# A helical minibinder on the strands of an acetyltransferase

The starting design is a 93-residue minibinder that lays helices 1 and 3 across the strands and neighboring loops of an acetyltransferase from Levilactobacillus spicheri.

Target: MSLTEAPGRLTIVENDQLLASLHYLTLADDTWVLEQIFVRPSQSTDLAVQLLKRFTSLANAAAVPVKLLDPYAKTYFATYPVLDHLADHQLPVRGPGAVRPVD

Starting design: LKELIEKIIAKHNKMMKKLLAYVFSEDLSEKIKKIAKKLIKKMQKYVKKAIKLVKKLMKKYKKDKKKMLILDYALIFFNNTQDILSQLEDVLN

The two are predicted to dock like this:
């Protein structure tokens, strides 16, 4: 099981199968928006925590403002205020969890 | 395949960045809300087409594990994006 970084994307893969992913966007003012987190239904939500810890490390090292869309991420950072520059403008927490079925 | 899928995601990301600039605006006027809602509708149509294409390619490459990894990510990404676009539409209402 390995965590891979790419531009705007963190993924956890095992045996050529995606187990979890985190997608973020960089806005024109260099704000990062954490758009979505996914964890495969058969996997522990601990994988989401692993992705969020890595995202936090990357965002804090880059010293960028962060905004949150993903509802799991909103709950996580409300509980663990570890982002150096979490933006003050937030959207209401709603919608699906970090889990999506694969067709 | 990778270049095709990344191009599709990149076009989506460009639209999403534009939408988020409107939605996170402190001065969200009714005029800006109308523009953002029209963009959401355009993006929803794009996402539906992207999902159909990804599913078609998954049938074609079902035995190629590396290509299926790329397609699996894209399908998950666009399915989640549908829910995000619905939430953003609700925020604007």
């Amino acid at each position: 099981m390995s965590l891979t970084e790419a531009p705007g994307r963190l993924t956890i893969v095992e045996n050529d199968q995606l187990l979890a992913s985190l997608h973020y966007l960089t806005l024109a003012d260099d704000t990062w928006v954490l758009e979505q987190i996914f964890v495969r239904p058969s996997q522990s939500t601990d994988l989401a925590v692993q992705l969020l810890k890595r995202f936090t490390s990357l965002a804090n090292a880059a010293a960028v403002p962060v905004k949150l869309l993903d509802p799991y991420a909103k709950t996580y950072f409300a509980t663990y205020p570890v982002l150096d520059h979490l933006a003050d403008h937030q959207l209401p927490v709603r919608g699906p969890g970090a889990v999506r079925p694969v067709d | 395949l990778k270049e095709l899928i990344e191009k599709i995601i990149a076009k989506h990301n460009k639209m999403m960045k534009k939408l988020l600039a409107y939605v996170f605006s402190e001065d969200l006027s009714e005029k800006i809300k109308k523009i953002a809602k029209k963009l959401i509708k355009k993006m929803q149509k794009y996402v539906k087409k992207a999902i159909k294409l990804v599913k078609k390619l998954m049938k074609k490459y079902k035995k190629d594990k590396k290509k299926m990894l790329i397609l699996d990510y894209a399908l998950i990404f666009f399915n989640n994006t549908q829910d995000i676009l619905s939430q953003l539409e609700d925020v604007l209402n």

Along helix 1, M16, K17, L20, V23 and F24 cover a largely nonpolar stretch formed by target L25, L27, V33 and L91. Helix 3 runs from target D16 past H23 and Q36 to the loop bearing R94. Binder E6 and D72 form salt bridges with target R9 and R40, respectively.

All structures and binding effects here are computed, and none has been tested experimentally. Substitutions are always in the binder, and each variant is built on the running best and compared with it.

## Helix 3 across the strands

The first variant, L69Q/N80R, leaves predicted binding about the same. Binder L69 rests on target V13, Q17 and L18, whereas glutamine keeps only Q17. R80 exchanges asparagine's hydrogen bond to target Q36 for one to the backbone of I37. Binder H12 gains a hydrogen bond to target E35 while D72 loses its salt bridge, so gains and losses may cancel.

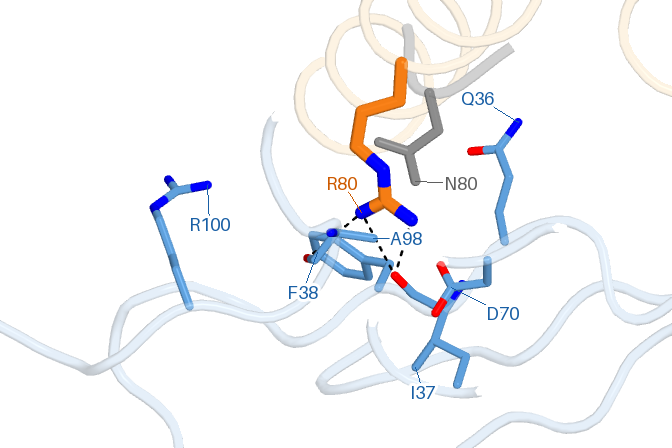
N80R is shown near target Q36, I37 and F38, with the old side chain gray, the new one orange and target residues blue. Each close-up shows one of several predicted models, with close polar atoms joined by dashes; some don't hold up in repeat predictions, and the text doesn't count them.

With E6K/K65Q/F77Q, predicted binding again hardly moves. Lysine at 6 forfeits the salt bridge to target R9, and Q65 only grazes the D16 that K65 lay against. Q77 retains phenylalanine's contact with target H23 and its backbone hydrogen bond to Q36, suggesting that neither needs an aromatic ring.

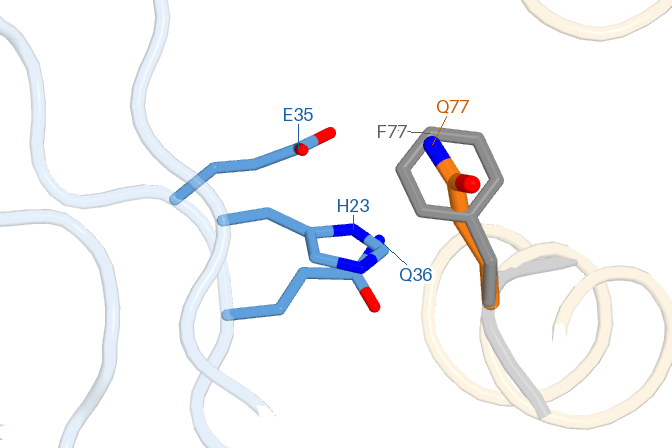
F77Q is shown with target H23, E35 and Q36.

L69V/T81N also makes no real difference to predicted binding. The shorter valine leaves target V13, Q17 and L18 for D16, and position 81 switches its hydrogen bond from target Q36 to E35. None of the variants so far is carried forward.

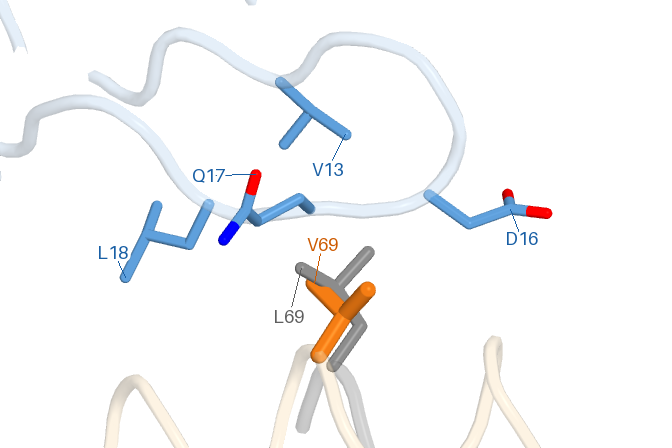
L69V is shown beside target V13, D16, Q17 and L18.

Predicted binding is stronger with F77L/N80G/I84T, which becomes the running best. Leucine preserves the contact with target H23 and the backbone bond to Q36. G80 gives up asparagine's hydrogen bond to Q36, and T84 touches target L69 where isoleucine met E35 and Q36. All three side chains shrink, which may let the helix settle more comfortably: binder D72 now reaches target L18, and binder Y73 packs against H23. The credit belongs to the set.

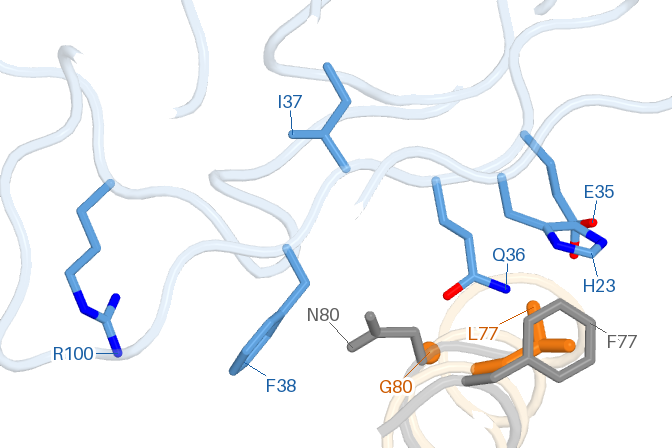
F77L and N80G are shown with target H23, E35, Q36 and F38.

## Helix 1 and its neighbors on helix 3

E6Y/K17F/L77N makes predicted binding much weaker. Y6 replaces the salt bridge to target R9 with a hydrogen bond, and F17 shifts off target L25 toward T26 and A28, keeping L27. N77 holds the backbone bond to target Q36 but no longer covers H23, which also loses its hydrogen bond to binder Y73. Disturbing both helices at once may explain the size of the drop.

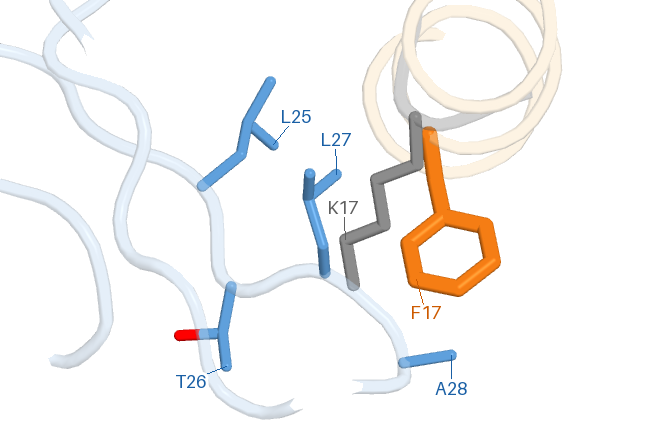
K17F is shown against target L25, T26, L27 and A28.

For H12R/Q87M, predicted binding is stronger, and both substitutions are carried forward. Histidine at 12 offered a hydrogen bond to target E35, whereas the longer, positively charged arginine forms a salt bridge there and also bonds to H23. M87 gives up glutamine's hydrogen bond to the target R94 backbone, but stays against V93 and R94 and adds P71, a pocket plausibly suited to a flexible nonpolar chain. Binder T84 also picks up a hydrogen bond to target E35. Either substitution, or both, could account for the gain.

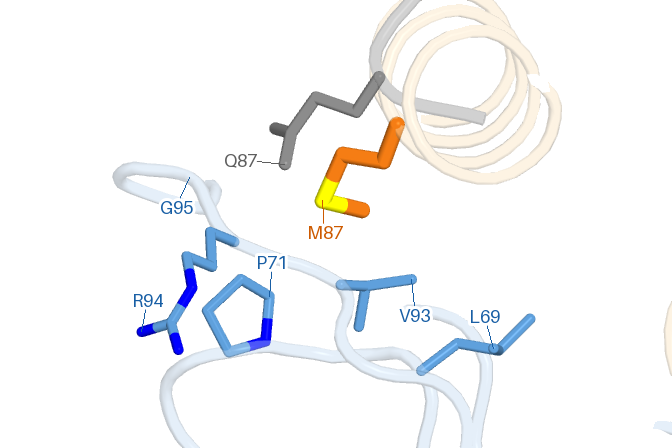
Q87M is shown among target P71, V93 and R94.

R12Y/L77Y weakens predicted binding. Y12 can hydrogen-bond to target E35, but the charge pairing and the link to H23 are gone. Y77 adds contacts with target E35 and Q36, while binder N13 loses its bond to H23 and binder M16 leaves E35. The new tyrosine contacts apparently do not repay the disruption of this polar network.

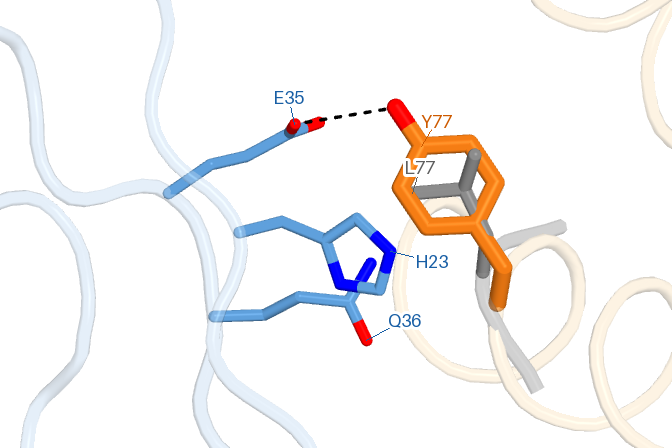
L77Y is shown with target H23, E35 and Q36.

Predicted binding holds roughly steady with K17Y/Y73V/L88I. Y17 leaves target L25 and bonds to the backbone of A28 instead of T26, while position 88 remains marginal. V73 keeps target R9 and L18 but loses tyrosine's contacts with T11 and S21 and its hydrogen bond to H23. The contacts do not explain why so much loss is tolerated.

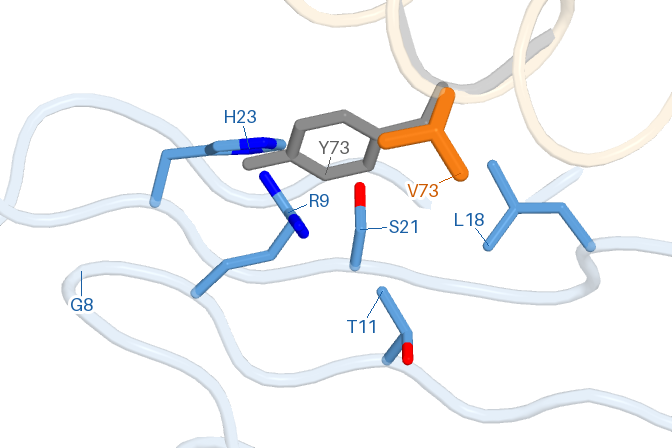
Y73V is shown with target R9, T11, L18, S21 and H23.

F24Y/I76K/L88M likewise produces little change in predicted binding. Y24 keeps phenylalanine's contacts with target K67 and L91 and adds H89, including a backbone hydrogen bond. K76 stays on target F38 but leaves L18 and brings a positive charge close to R40, perhaps offsetting that gain. M88 only brushes the target, and the running best stands.

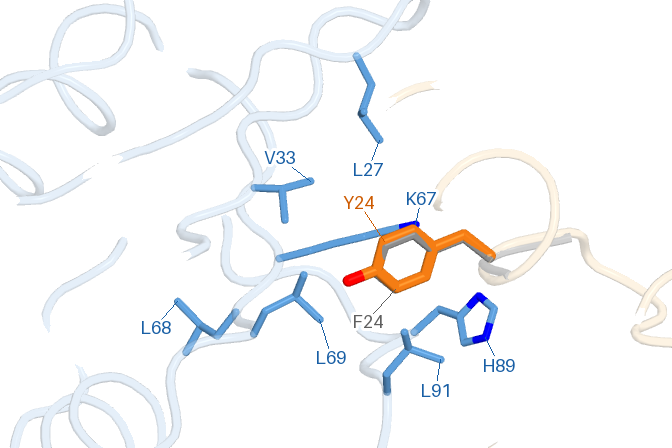
F24Y is shown beside target K67, H89 and L91.

## The middle and C-terminal end of helix 3

L77Y/G80S gives weaker predicted binding. Serine rests against target Q36, which glycine hardly reached, but Y77 lacks leucine's backbone hydrogen bond to that residue. Although Y77 still touches target H23, binder R12 and N13 both lose their bonds to it. Added bulk at these positions may unsettle the way the helices sit together on the strands.

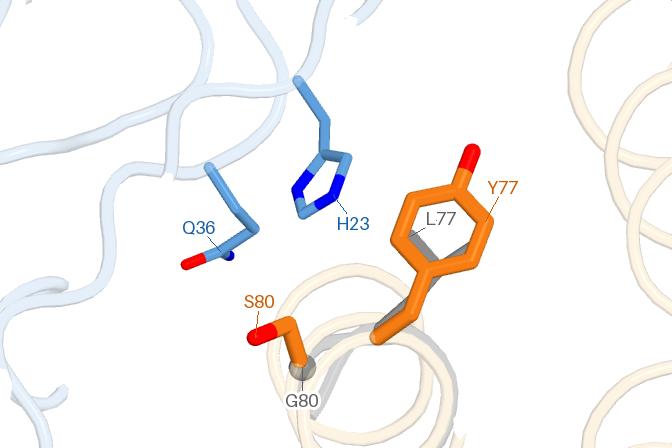
L77Y and G80S are shown with target H23 and Q36.

With D72F/V91I, predicted binding is essentially unchanged. F72 trades the salt bridge to target R40 for packing against L18, F38 and R40, so this site seems to accept either an opposite charge or a ring. Binder I91 adds target L91 to valine's contact with P92, with no net benefit for the pair.

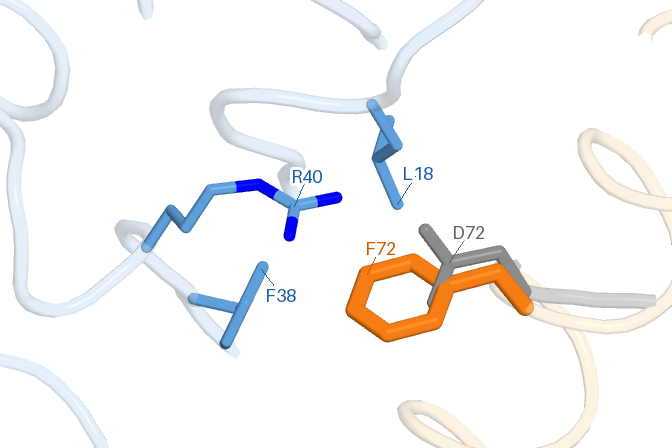
D72F is shown against target L18, F38 and R40.

Predicted binding weakens with L77N/L88W. Tryptophan reaches target L91 and P92, where leucine was only at the fringe. N77 hydrogen-bonds to target H23 but loses the packing there and the backbone bond to Q36, while binder R12 and N13 both let go of H23. Extra contact at the edge seems a poor exchange for these central interactions.

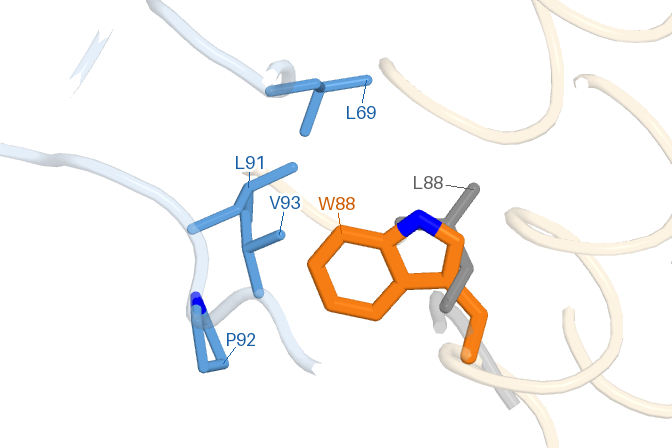
L88W is shown near target L69, L91, P92 and V93.

E6S/Y73K/I76F is also predicted to bind more weakly. Serine cannot maintain the salt bridge to target R9, and K73 places a positive charge beside that same arginine while giving up tyrosine's bond to H23. F76 adds target R40 to isoleucine's contacts with L18 and F38. Poorer electrostatics around R9 may contribute, as may the loss of the bonds from binder R12 and N13 to target H23.

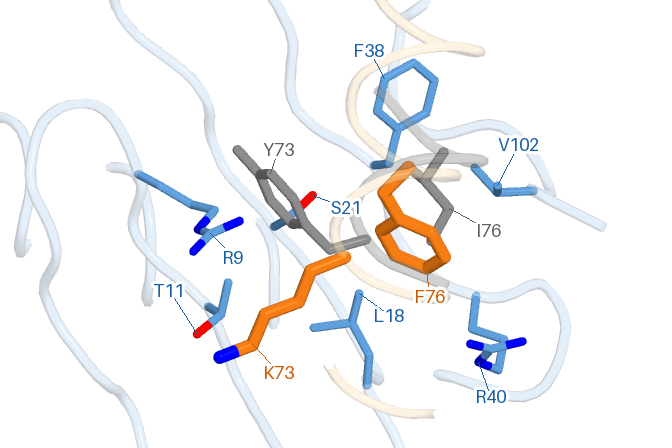
Y73K and I76F are shown with target R9, T11, L18, F38 and R40.

## The central strands and flanking loops

K17H/G80H/M87E yields weaker predicted binding. H17 keeps target L27 but leaves L25, and its hydrogen bond moves from the T26 backbone to that of A28. H80 bonds to target Q36, yet binder L77 and T81 lose their own bonds to it. E87 retains only target V93, losing methionine's contacts with P71 and R94, as might be expected of a carboxylate in a partly nonpolar pocket.

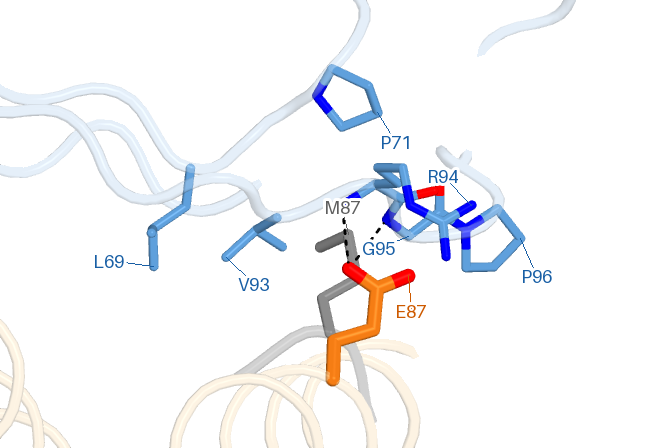
M87E is shown among target P71, V93 and R94.

K17M/L77Y/V91F leaves predicted binding about level. M17 touches only target L25, giving up L27 and the T26 backbone, while binder F91 spreads from target P92 onto L91 and V93. Y77 keeps the backbone bond to target Q36 and packs against it, though binder R12 and N13 lose their bonds to H23. Those bonds are evidently dispensable in some combinations, and here the wider loop contact may compensate.

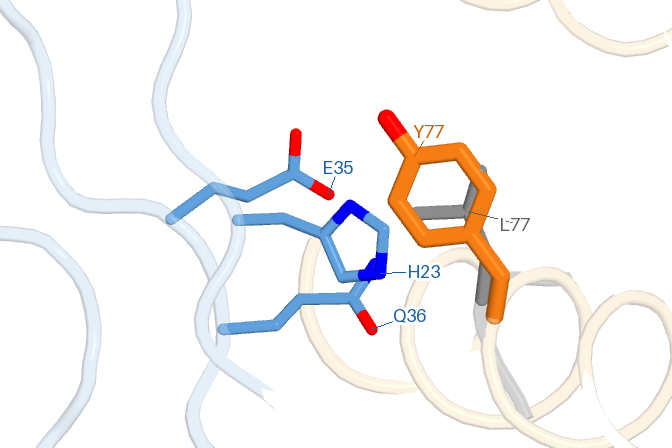
L77Y is shown alongside target H23, E35 and Q36.

Y73D/L77N/V91M results in weaker predicted binding. D73 forms a salt bridge with target R9, but binder E6 loses its own, and tyrosine's contacts with T11, S21 and H23 disappear. N77 touches target H23 without the backbone bond to Q36, and binder R12 and N13 again release H23. Binder M91 extends over target L91 and V93 as well as P92, apparently too little to cover these losses.

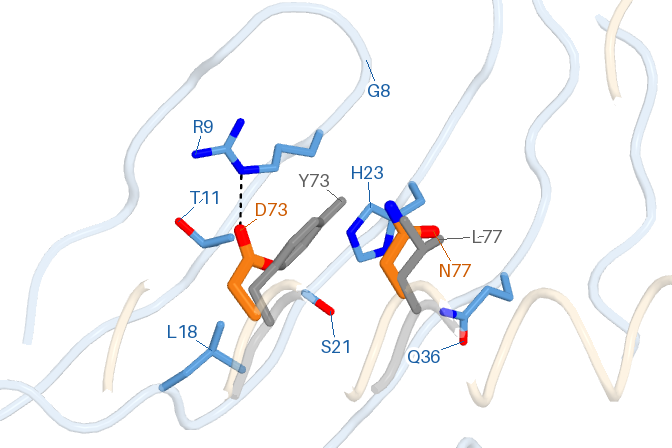
Y73D and L77N are shown with target R9, L18, H23 and Q36.

F24W/T84I has no appreciable effect on predicted binding. Tryptophan adds target V33, L69 and H89 to phenylalanine's contacts and donates a hydrogen bond to the H89 backbone. Isoleucine at 84 touches target L69 but has no hydroxyl to keep threonine's bond to E35. The two effects may balance, and the variant is not kept.

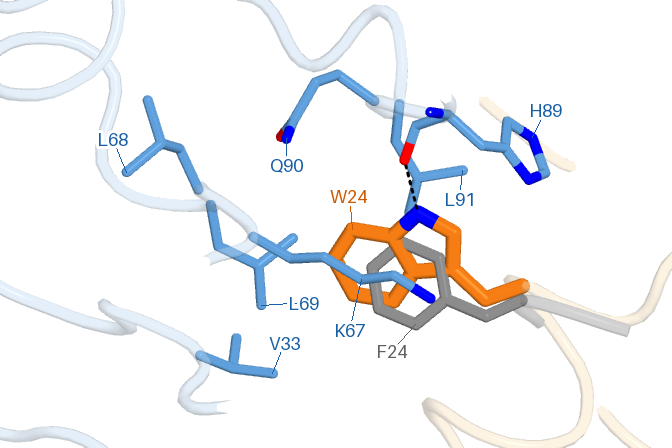
F24W is shown among target V33, K67, L69, H89 and L91.

Predicted binding is weaker for R12S/N13D/I76P. Serine loses both of arginine's partners, target H23 and E35. D13 preserves asparagine's contacts with target H23 and L25 but sets a negative charge near E35. P76 keeps target F38 and loses L18, and a proline is likely to strain the helix. Any of the three could contribute.

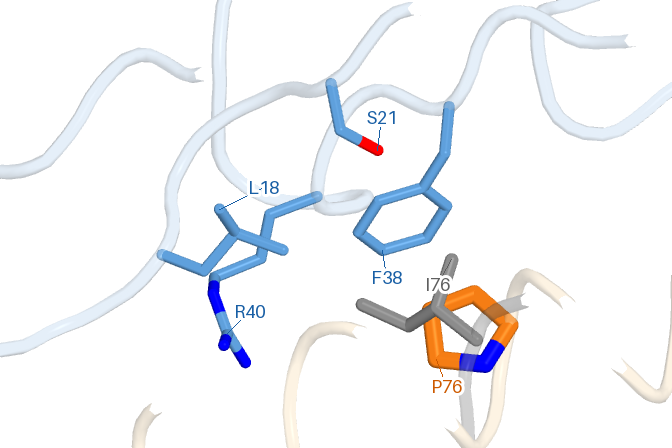
I76P is shown near target L18, F38 and R40.

## What this target wants from a binder

The overall best carries H12R/F77L/N80G/I84T/Q87M. Its predicted binding is much stronger than that of the starting design, and its interface is modeled with confidence.

Final design: LKELIEKIIAKRNKMMKKLLAYVFSEDLSEKIKKIAKKLIKKMQKYVKKAIKLVKKLMKKYKKDKKKMLILDYALILFNGTQDTLSMLEDVLN

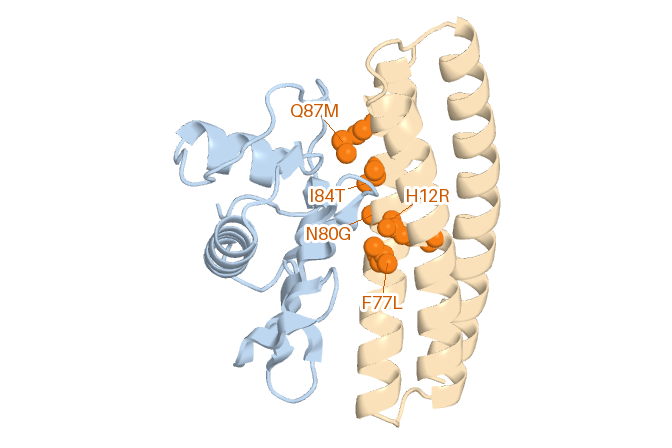
The final complex is shown with the target pale blue, the binder pale orange and the side chains that differ from the start as orange spheres.

Since substitutions always came in groups, each preference is an inference. The predictions favor a binder that engages the polar center at target H23, E35 and Q36, using arginine at 12, asparagine at 13, threonine at 81 and compact side chains nearby: leucine at 77, glycine at 80 and threonine at 84, though isoleucine is tolerated there.

Around that center, the favored design keeps nonpolar packing. Binder M16, L20, V23 and an aromatic residue at 24 cover the stretch from target L25 to L91. Binder L69, Y73 and I76 surround target L18, and methionine at 87 sits against target P71, V93 and R94. Binder positions 72 and 91 accept varied side chains, but extra bulk at 24, 88 or 91 brings no evident gain.

The predictions argue against giving up R12 or putting asparagine at 77, a charge at 73, glutamate at 87 or proline at 76. Tyrosine at 77 at best breaks even, and both variants that enlarge G80 have weaker predicted binding.